The surface this nanobody covers combines an exposed strand edge, a hydrophobic patch between the strands and a helix, and loops rich in acidic side chains. It belongs to a Desulfovibrionaceae protein annotated as tRNA 2-thiouridine synthesizing protein E, or the gamma subunit of dissimilatory sulfite reductase.

Target sequence: MAEISFQGKTFEVDEDGFLLRFDDWCPEWMEFVKESEGIAEITPDHQKILDFLQDYYKKNGIAPMVRILSKNTGYKLKEVYELFPSGPGKGACKMAGLPKPTGCV

Starting nanobody: QVQLVETGGGLVQPGGSLRLSCTASGFTSSIRYQRWVRQAPGKGLEWLSGIMVKRGATTYADSVKGRFTISRDNAKNTLYLQMNSLQPDDTAVYFCAATSKYGGGSIFTTEGMDYWGQGTQVTVSS

Predicted complex (target, then binder):
Amino acid sequence: MAEISFQGKTFEVDEDGFLLRFDDWCPEWMEFVKESEGIAEITPDHQKILDFLQDYYKKNGIAPMVRILSKNTGYKLKEVYELFPSGPGKGACKMAGLPKPTGCV
Amino acid sequence: QVQLVETGGGLVQPGGSLRLSCTASGFTSSIRYQRWVRQAPGKGLEWLSGIMVKRGATTYADSVKGRFTISRDNAKNTLYLQMNSLQPDDTAVYFCAATSKYGGGSIFTTEGMDYWGQGTQVTVSS
């Protein structure tokens, strides 16, 4: 368990740096993960993936499998890695504020 | 190459304070994250605190939150750890570490650090 302080916001995270509570997500969290991943800017392609992940999690209570992510967003796994260098789990799901996924990695 | 040198360790009484310093030299513009890590006698490495050099995000393990404060003077390439309310269980060798790599979760672990100092001893005893 740890705490992150960034741009006037405080976030509680697990030992791998995932938000403990999805409801703590805010734009500053997205900016923190962007900076830690070395992503220059959040593009509409990033946002489409993030929006899908958050909507899916709100509806289902778990992160989607990569196949589901790809089918519903149109992005192949290779394209997800191009957008999120740490991949769909440690990159995209983390940035979306989802808990550490077991199937989305 | 980057070299890290810790200073400021010593003997302190329970309840006391120390400030550790870690001065970086060499190719310091490549440093993205720095951390403080400690190793108590006969124990493994324990991550304590981290900082993102560019944007100043700070992290603390729950075990030291409220007692330890990490900071960095970027102009001097010097990382600090202010340690307050020290207890005998804080007795350890304290290391600073740095990485030039990006990556998810790297600021919370002892893994993935490219550069390590030699450490400075902190002993808390009456």

All structures and outcomes here are computed, by predicting each complex and assessing its interface, and none is measured. Numbering runs sequentially along each chain, following no antibody scheme. Every replacement is in the binder, and each mutant is built on and compared with the best design so far, called the reference.

What happens with R to N at position 55 and Y to Q at position 102? R55, in CDR2, forms a salt bridge with target E35, while Y102, in CDR3, rests against target E37 and G38. The mutant ranks lower and cannot be placed reliably on the target. Either lost interaction could be responsible.

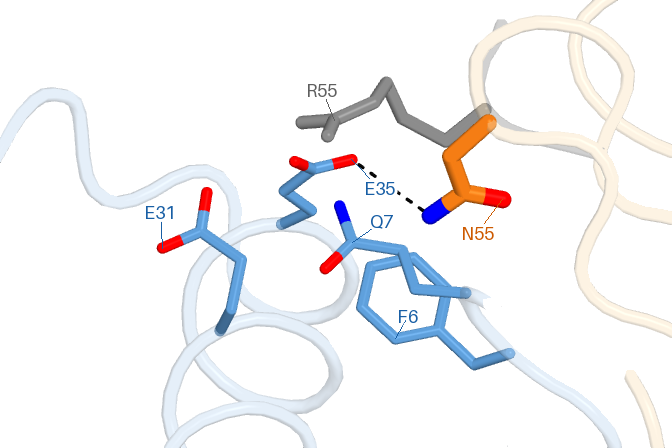
R to N at position 55 near target F6 and E35, with the old side chain gray, the new one orange and target residues blue. The close-ups each come from a single predicted structure, whose polar contacts are dashed; some don't hold up in repeat predictions, and the text doesn't count them.

How does M to H at position 52 fare, where the CDR2 methionine lies against target F32, E35 and S36? It underperforms in silico, with an uncertain binding mode. A rigid, polar ring probably suits this partly hydrophobic spot less than a flexible chain does.

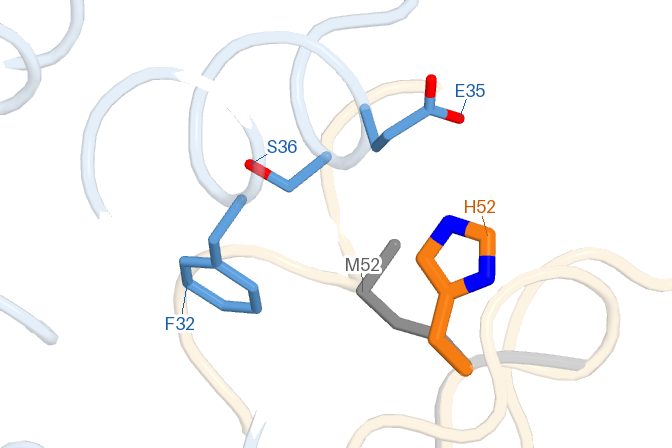
M to H at position 52, with target F32, E35 and S36.

What about R to S at position 55 with A to V at position 57? The arginine pairs with target E35, and the alanine sits against target F6 and F32. Predicted affinity falls, and no dependable pose emerges. Valine may crowd the two rings, though its effect cannot be separated from the serine's.

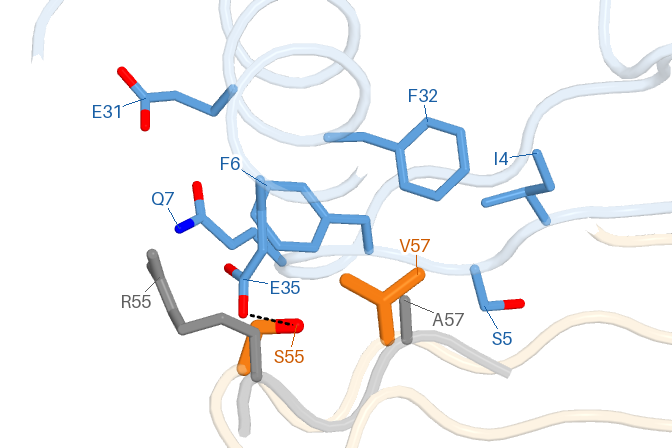
R to S at position 55 and A to V at position 57, with target F6, F32 and E35.

What follows from R to G at position 55 and Y to K at position 102, replacing the partners of target E35 and of target E37 and G38? This mutant ranks higher and becomes the reference. G55 only grazes target F6, as K102 does target S36 and E37. Elsewhere some packing is lost, but binder M52 reaches target F6, and binder R32 and T59 gain hydrogen bonds to the target backbone at E35 and E3. The benefit may come from this resettling.

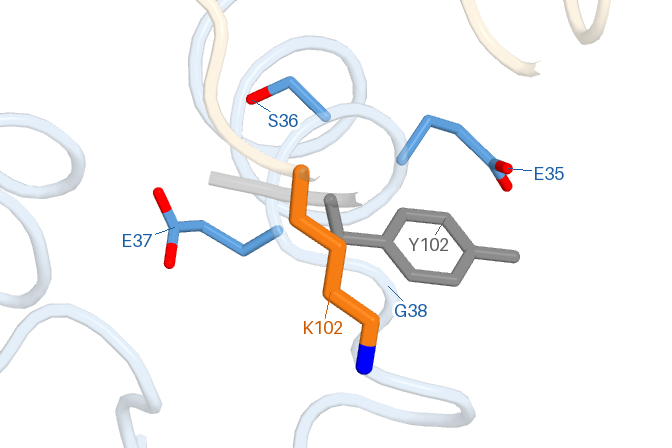
Y to K at position 102, with target S36, E37 and G38.

How does the complex respond to F to I at position 108, where the CDR3 ring covers target A2, I4, V13 and G17? The replacement is predicted to stabilize it and is kept. I108 meets target A2, I4 and E15, and binder I107 now reaches target I4 too. The smaller side chain may let its neighbour settle closer.

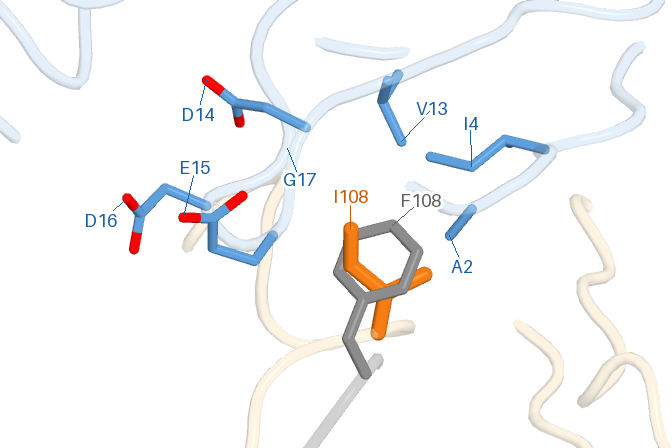
F to I at position 108, with target A2, I4, V13 and E15.

What does M to L at position 52 do, now that methionine touches target F6, F32, E35 and S36? It is predicted to be harmful. Leucine keeps the helix contacts but misses F6, and although binder Y33 gains a hydrogen bond to target S36, the shorter reach seems to matter more.

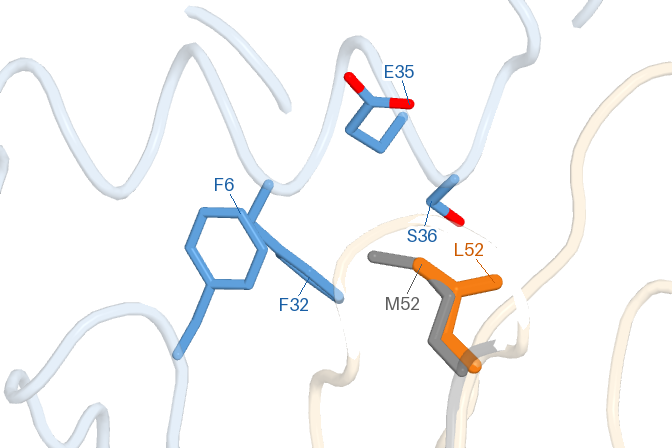
M to L at position 52, with target F6, F32, E35 and S36.

Where do R to D at position 32 and G to K at position 103 lead? Binder R32 hydrogen bonds to the backbone of target E35 and S36, and G103 pairs its own backbone with that of S36. Predicted affinity falls sharply, leaving no trustworthy pose. Aspartate may be repelled by this acidic surface, and lysine may not fit where glycine approaches so closely.

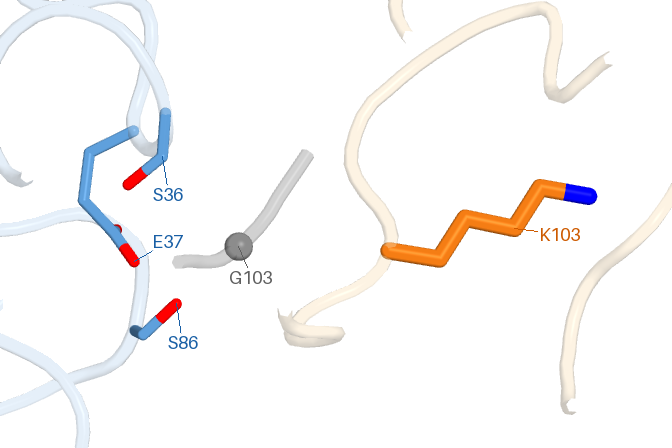
G to K at position 103, with target S36, E37 and S86.

What if M to L at position 52 comes with T to L at position 58? M52 spans target F6 and the helix, while T58 makes a backbone hydrogen bond with target S5. The mutant underperforms in silico. L58 preserves that bond, but L52 misses F6, and binder I107 and I108 come away from target I4, suggesting looser hydrophobic packing.

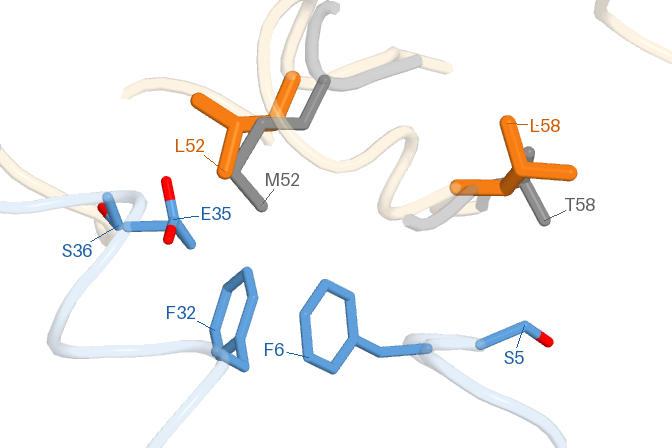
M to L at position 52 and T to L at position 58, with target S5, F6 and F32.

What comes of G to W at position 55 and T to H at position 109? The glycine just brushes target F6, and the threonine has no lasting target contact. The mutant ranks far lower, and its placement is uncertain. Tryptophan may be too bulky for this part of CDR2, though histidine could share the blame.

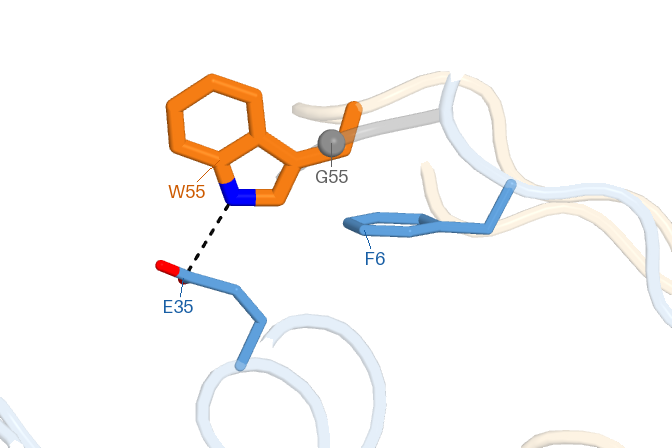
G to W at position 55, with target F6 and E35.

Does Y to F at position 33 matter, when the CDR1 tyrosine only skims target S36? The replacement is predicted to be helpful and joins the reference. F33 now packs against S36, perhaps because the ring sits more snugly without a hydroxyl to accommodate.

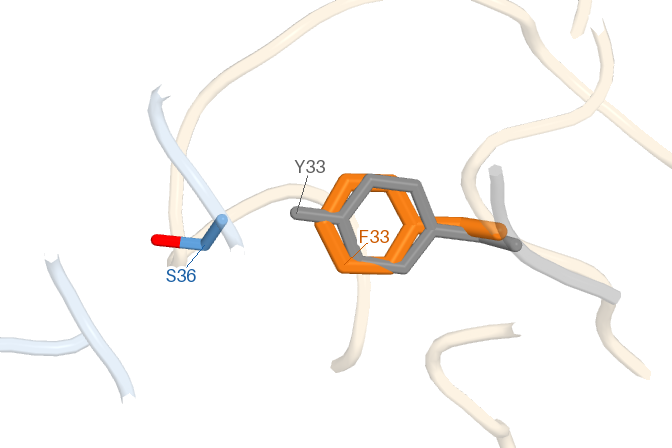
Y to F at position 33, with target S36.

With binder F33 in place, how does M to L at position 52 compare, given methionine's contacts with target F6, F32, E35 and S36? Predicted affinity falls. Leucine again misses F6, and despite new packing by CDR3, binder F33 and G103 lose their hold on target S36. Methionine's length appears to count here too.

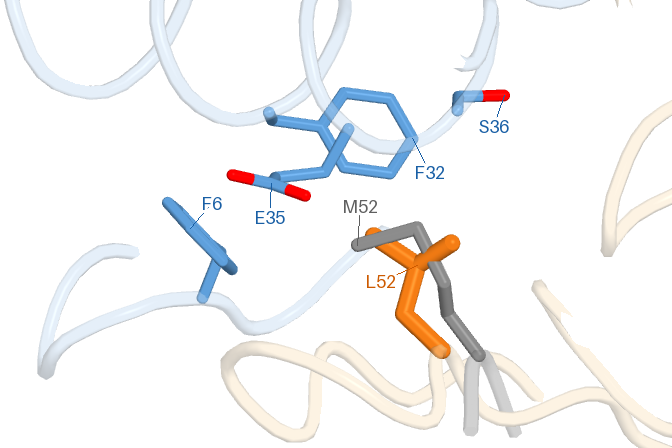
M to L at position 52, beside target F6, F32, E35 and S36.

What is the net effect of K to Y at position 102 and I to F at position 108? The lysine touches target E37, and the isoleucine target A2 and I4. The ranking is essentially unchanged, so the reference stays. Y102 spreads over target S36, E37 and G38, while F108 trades target I4 for V13. A gain at one site may offset a loss at the other.

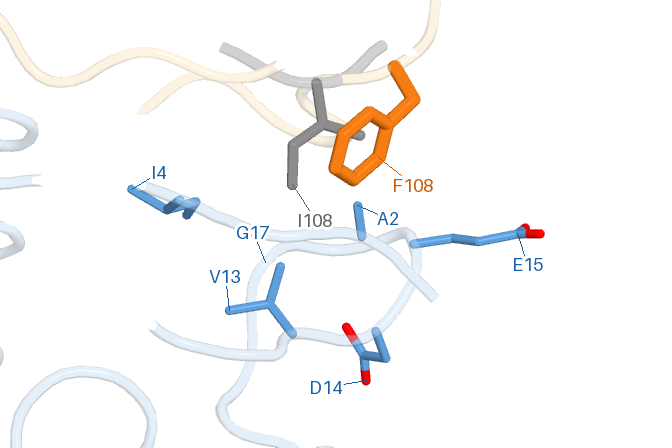
I to F at position 108, with target A2, I4 and V13.

How about A to R at position 57 with T to M at position 58? A57 nestles against target F6 and F32, and T58 pairs with the backbone of target S5. Together they are predicted to destabilize the complex severely, and no reliable arrangement is found. A long, charged side chain in alanine's small aromatic niche is a plausible cause, though it is not tested alone.

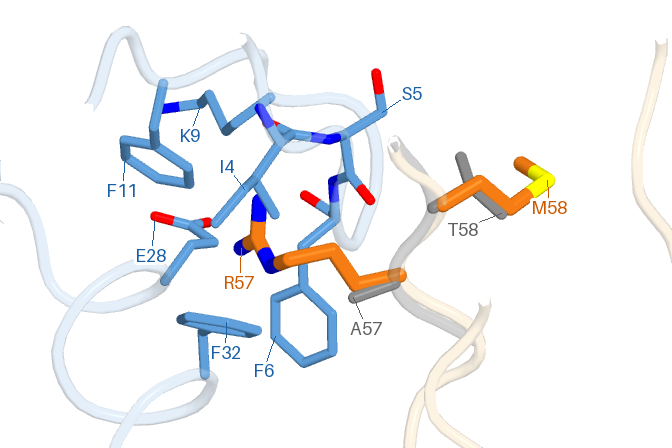
A to R at position 57 and T to M at position 58, with target S5, F6 and F32.

What do R to Y at position 32 and G to A at position 105 bring? Binder R32 hydrogen bonds to the backbone of target E35, and G105 lightly touches target D16 and K94. The pair is predicted to be harmless but no real help, and is not kept. Y32 leans on target S36 and A105 on target D16, so new packing may simply balance the lost hydrogen bond.

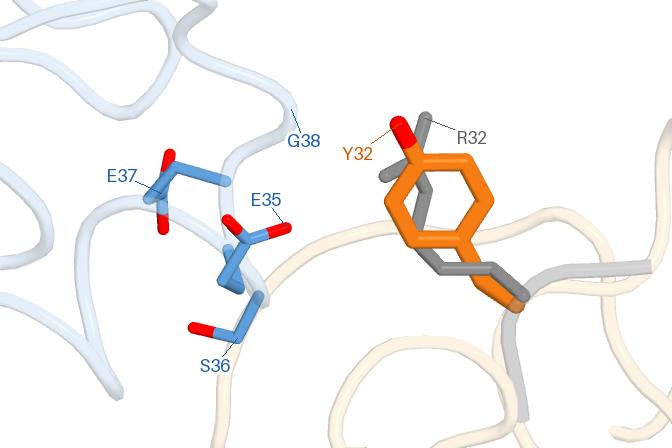
R to Y at position 32, with target E35 and S36.

What happens when K to Y at position 102 accompanies G to R at position 105? K102 contacts target E37, while G105 hardly meets target D16 and K94. The mutant outperforms the reference in silico and takes its place. Y102 covers target S36, E37 and G38, and R105 forms a salt bridge with target D16 and a hydrogen bond to the backbone of target E15. Broader packing and complementary charge probably outweigh the loss of binder R32's bond to target E35.

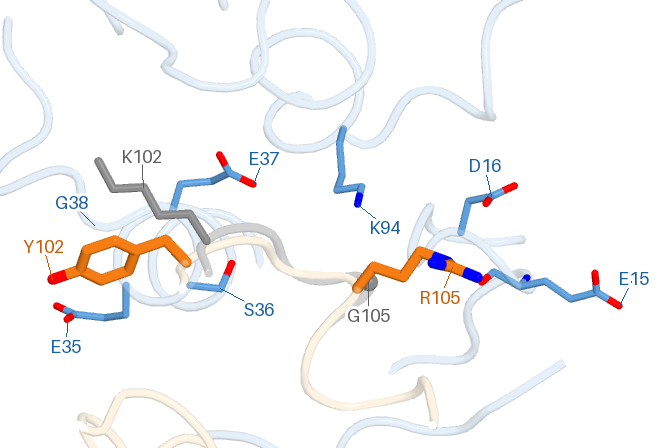
K to Y at position 102 and G to R at position 105, with target E15, D16, S36, E37 and G38.

How do G to V at position 104 and I to L at position 107 fare? G104 has only glancing contact with target F32, S36 and E37, and I107 rests on target I4. Predicted affinity rises, and both are carried forward. V104 packs against target G17 and F32, while L107 spans target I4 and F32. Together they likely bury the hydrophobic patch more fully.

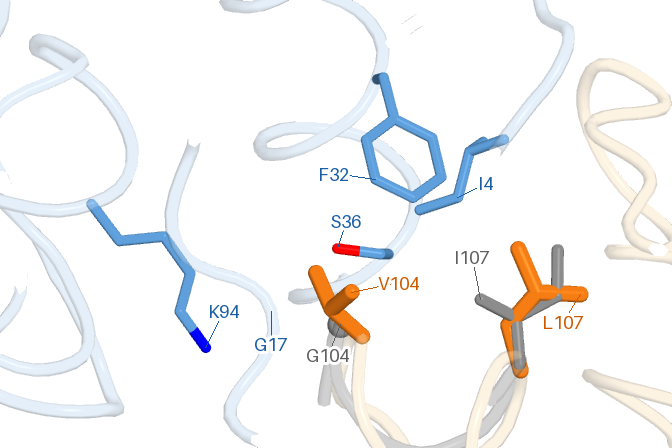
G to V at position 104 and I to L at position 107, with target I4, G17 and F32.

In this setting, what does Y to K at position 102 do, with the ring lying across target S36, E37 and G38? The mutant ranks far lower. K102 finds no stable partner, binder G103 loses its backbone bond to target S36, and binder V104 leaves target G17 and F32, while binder R105 picks up target E37 and P85. Earlier references carry lysine here, so tyrosine seems to anchor this particular version of CDR3.

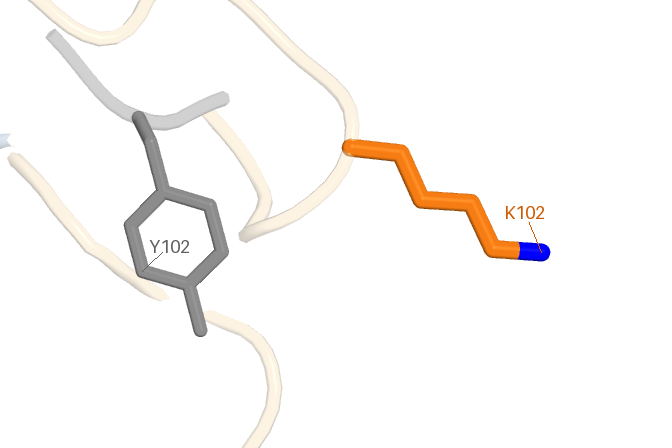
A close-up of Y to K at position 102.

How does M to L at position 52 behave alongside the remodelled CDR3, with methionine still touching target F6, F32, E35 and S36? It underperforms in silico. The only contact lost is with F6, which supports the idea that reaching this ring is methionine's advantage.

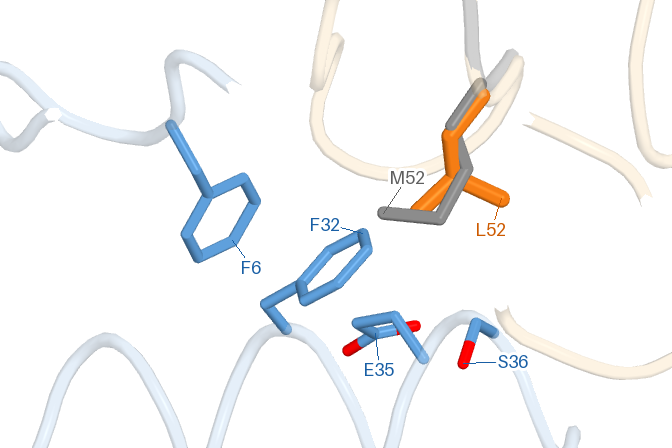
M to L at position 52, among target F6, F32, E35 and S36.

And what if M to L at position 52 is paired with G to S at position 55? M52 links target F6 to the helix, and G55 grazes that same ring. Predicted affinity falls steeply. S55 packs against target F6, but L52 misses both F6 and F32, and binder K54 and L107 lose packing with target E35 and I4, respectively. Since leucine alone costs less, serine appears to add a penalty, perhaps by shifting CDR2.

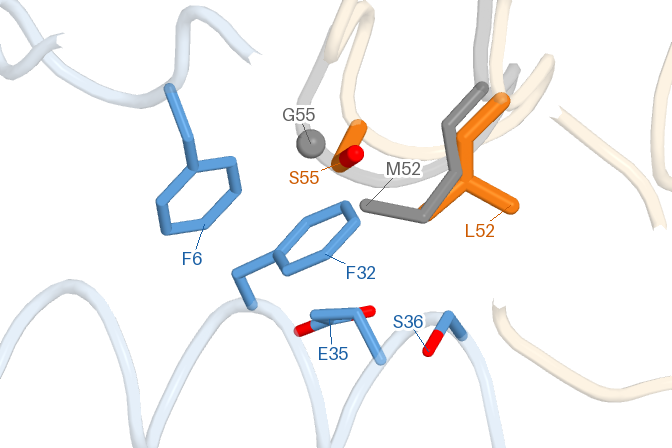
M to L at position 52 and G to S at position 55, with target F6, F32, E35 and S36.

The best design overall ranks far higher than the start and has a confidently predicted interface. It carries Y to F at position 33, R to G at position 55, G to V at position 104, G to R at position 105, I to L at position 107 and F to I at position 108.

Final sequence: QVQLVETGGGLVQPGGSLRLSCTASGFTSSIRFQRWVRQAPGKGLEWLSGIMVKGGATTYADSVKGRFTISRDNAKNTLYLQMNSLQPDDTAVYFCAATSKYGVRSLITTEGMDYWGQGTQVTVSS

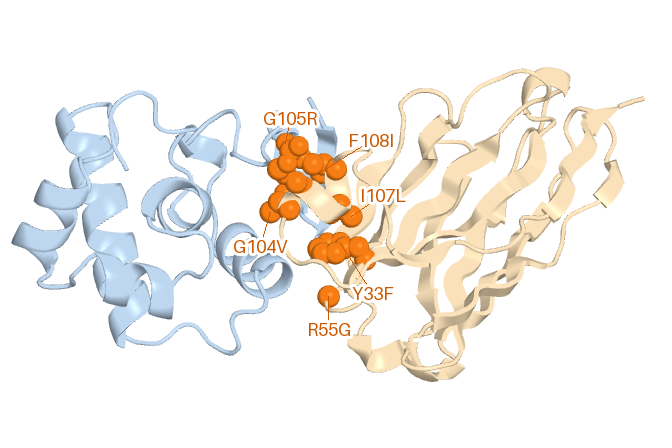
The whole final complex, with the target pale blue, the binder pale orange and side chains that differ from the start as orange spheres.

The predictions favor a binder that covers the target's A2, I4, F6 and F32 with well-fitted nonpolar side chains: a long, flexible methionine at 52, a small alanine at 57, and aliphatic residues at 104, 107 and 108. Around target S36 they favor phenylalanine at 33 and tyrosine at 102, with glycine at 103 supplying a backbone hydrogen bond. Binder T58 and T59 hold the strand edge, while binder K54, K65 and R105 meet target E35, E3 and D16 with positive charge.

They disfavor leucine or histidine at 52, and lysine at 102 in the final CDR3. On the less direct evidence of paired replacements, they also favor keeping glycine at 55 and avoiding bulk at 57 and 103 or an acidic residue at 32.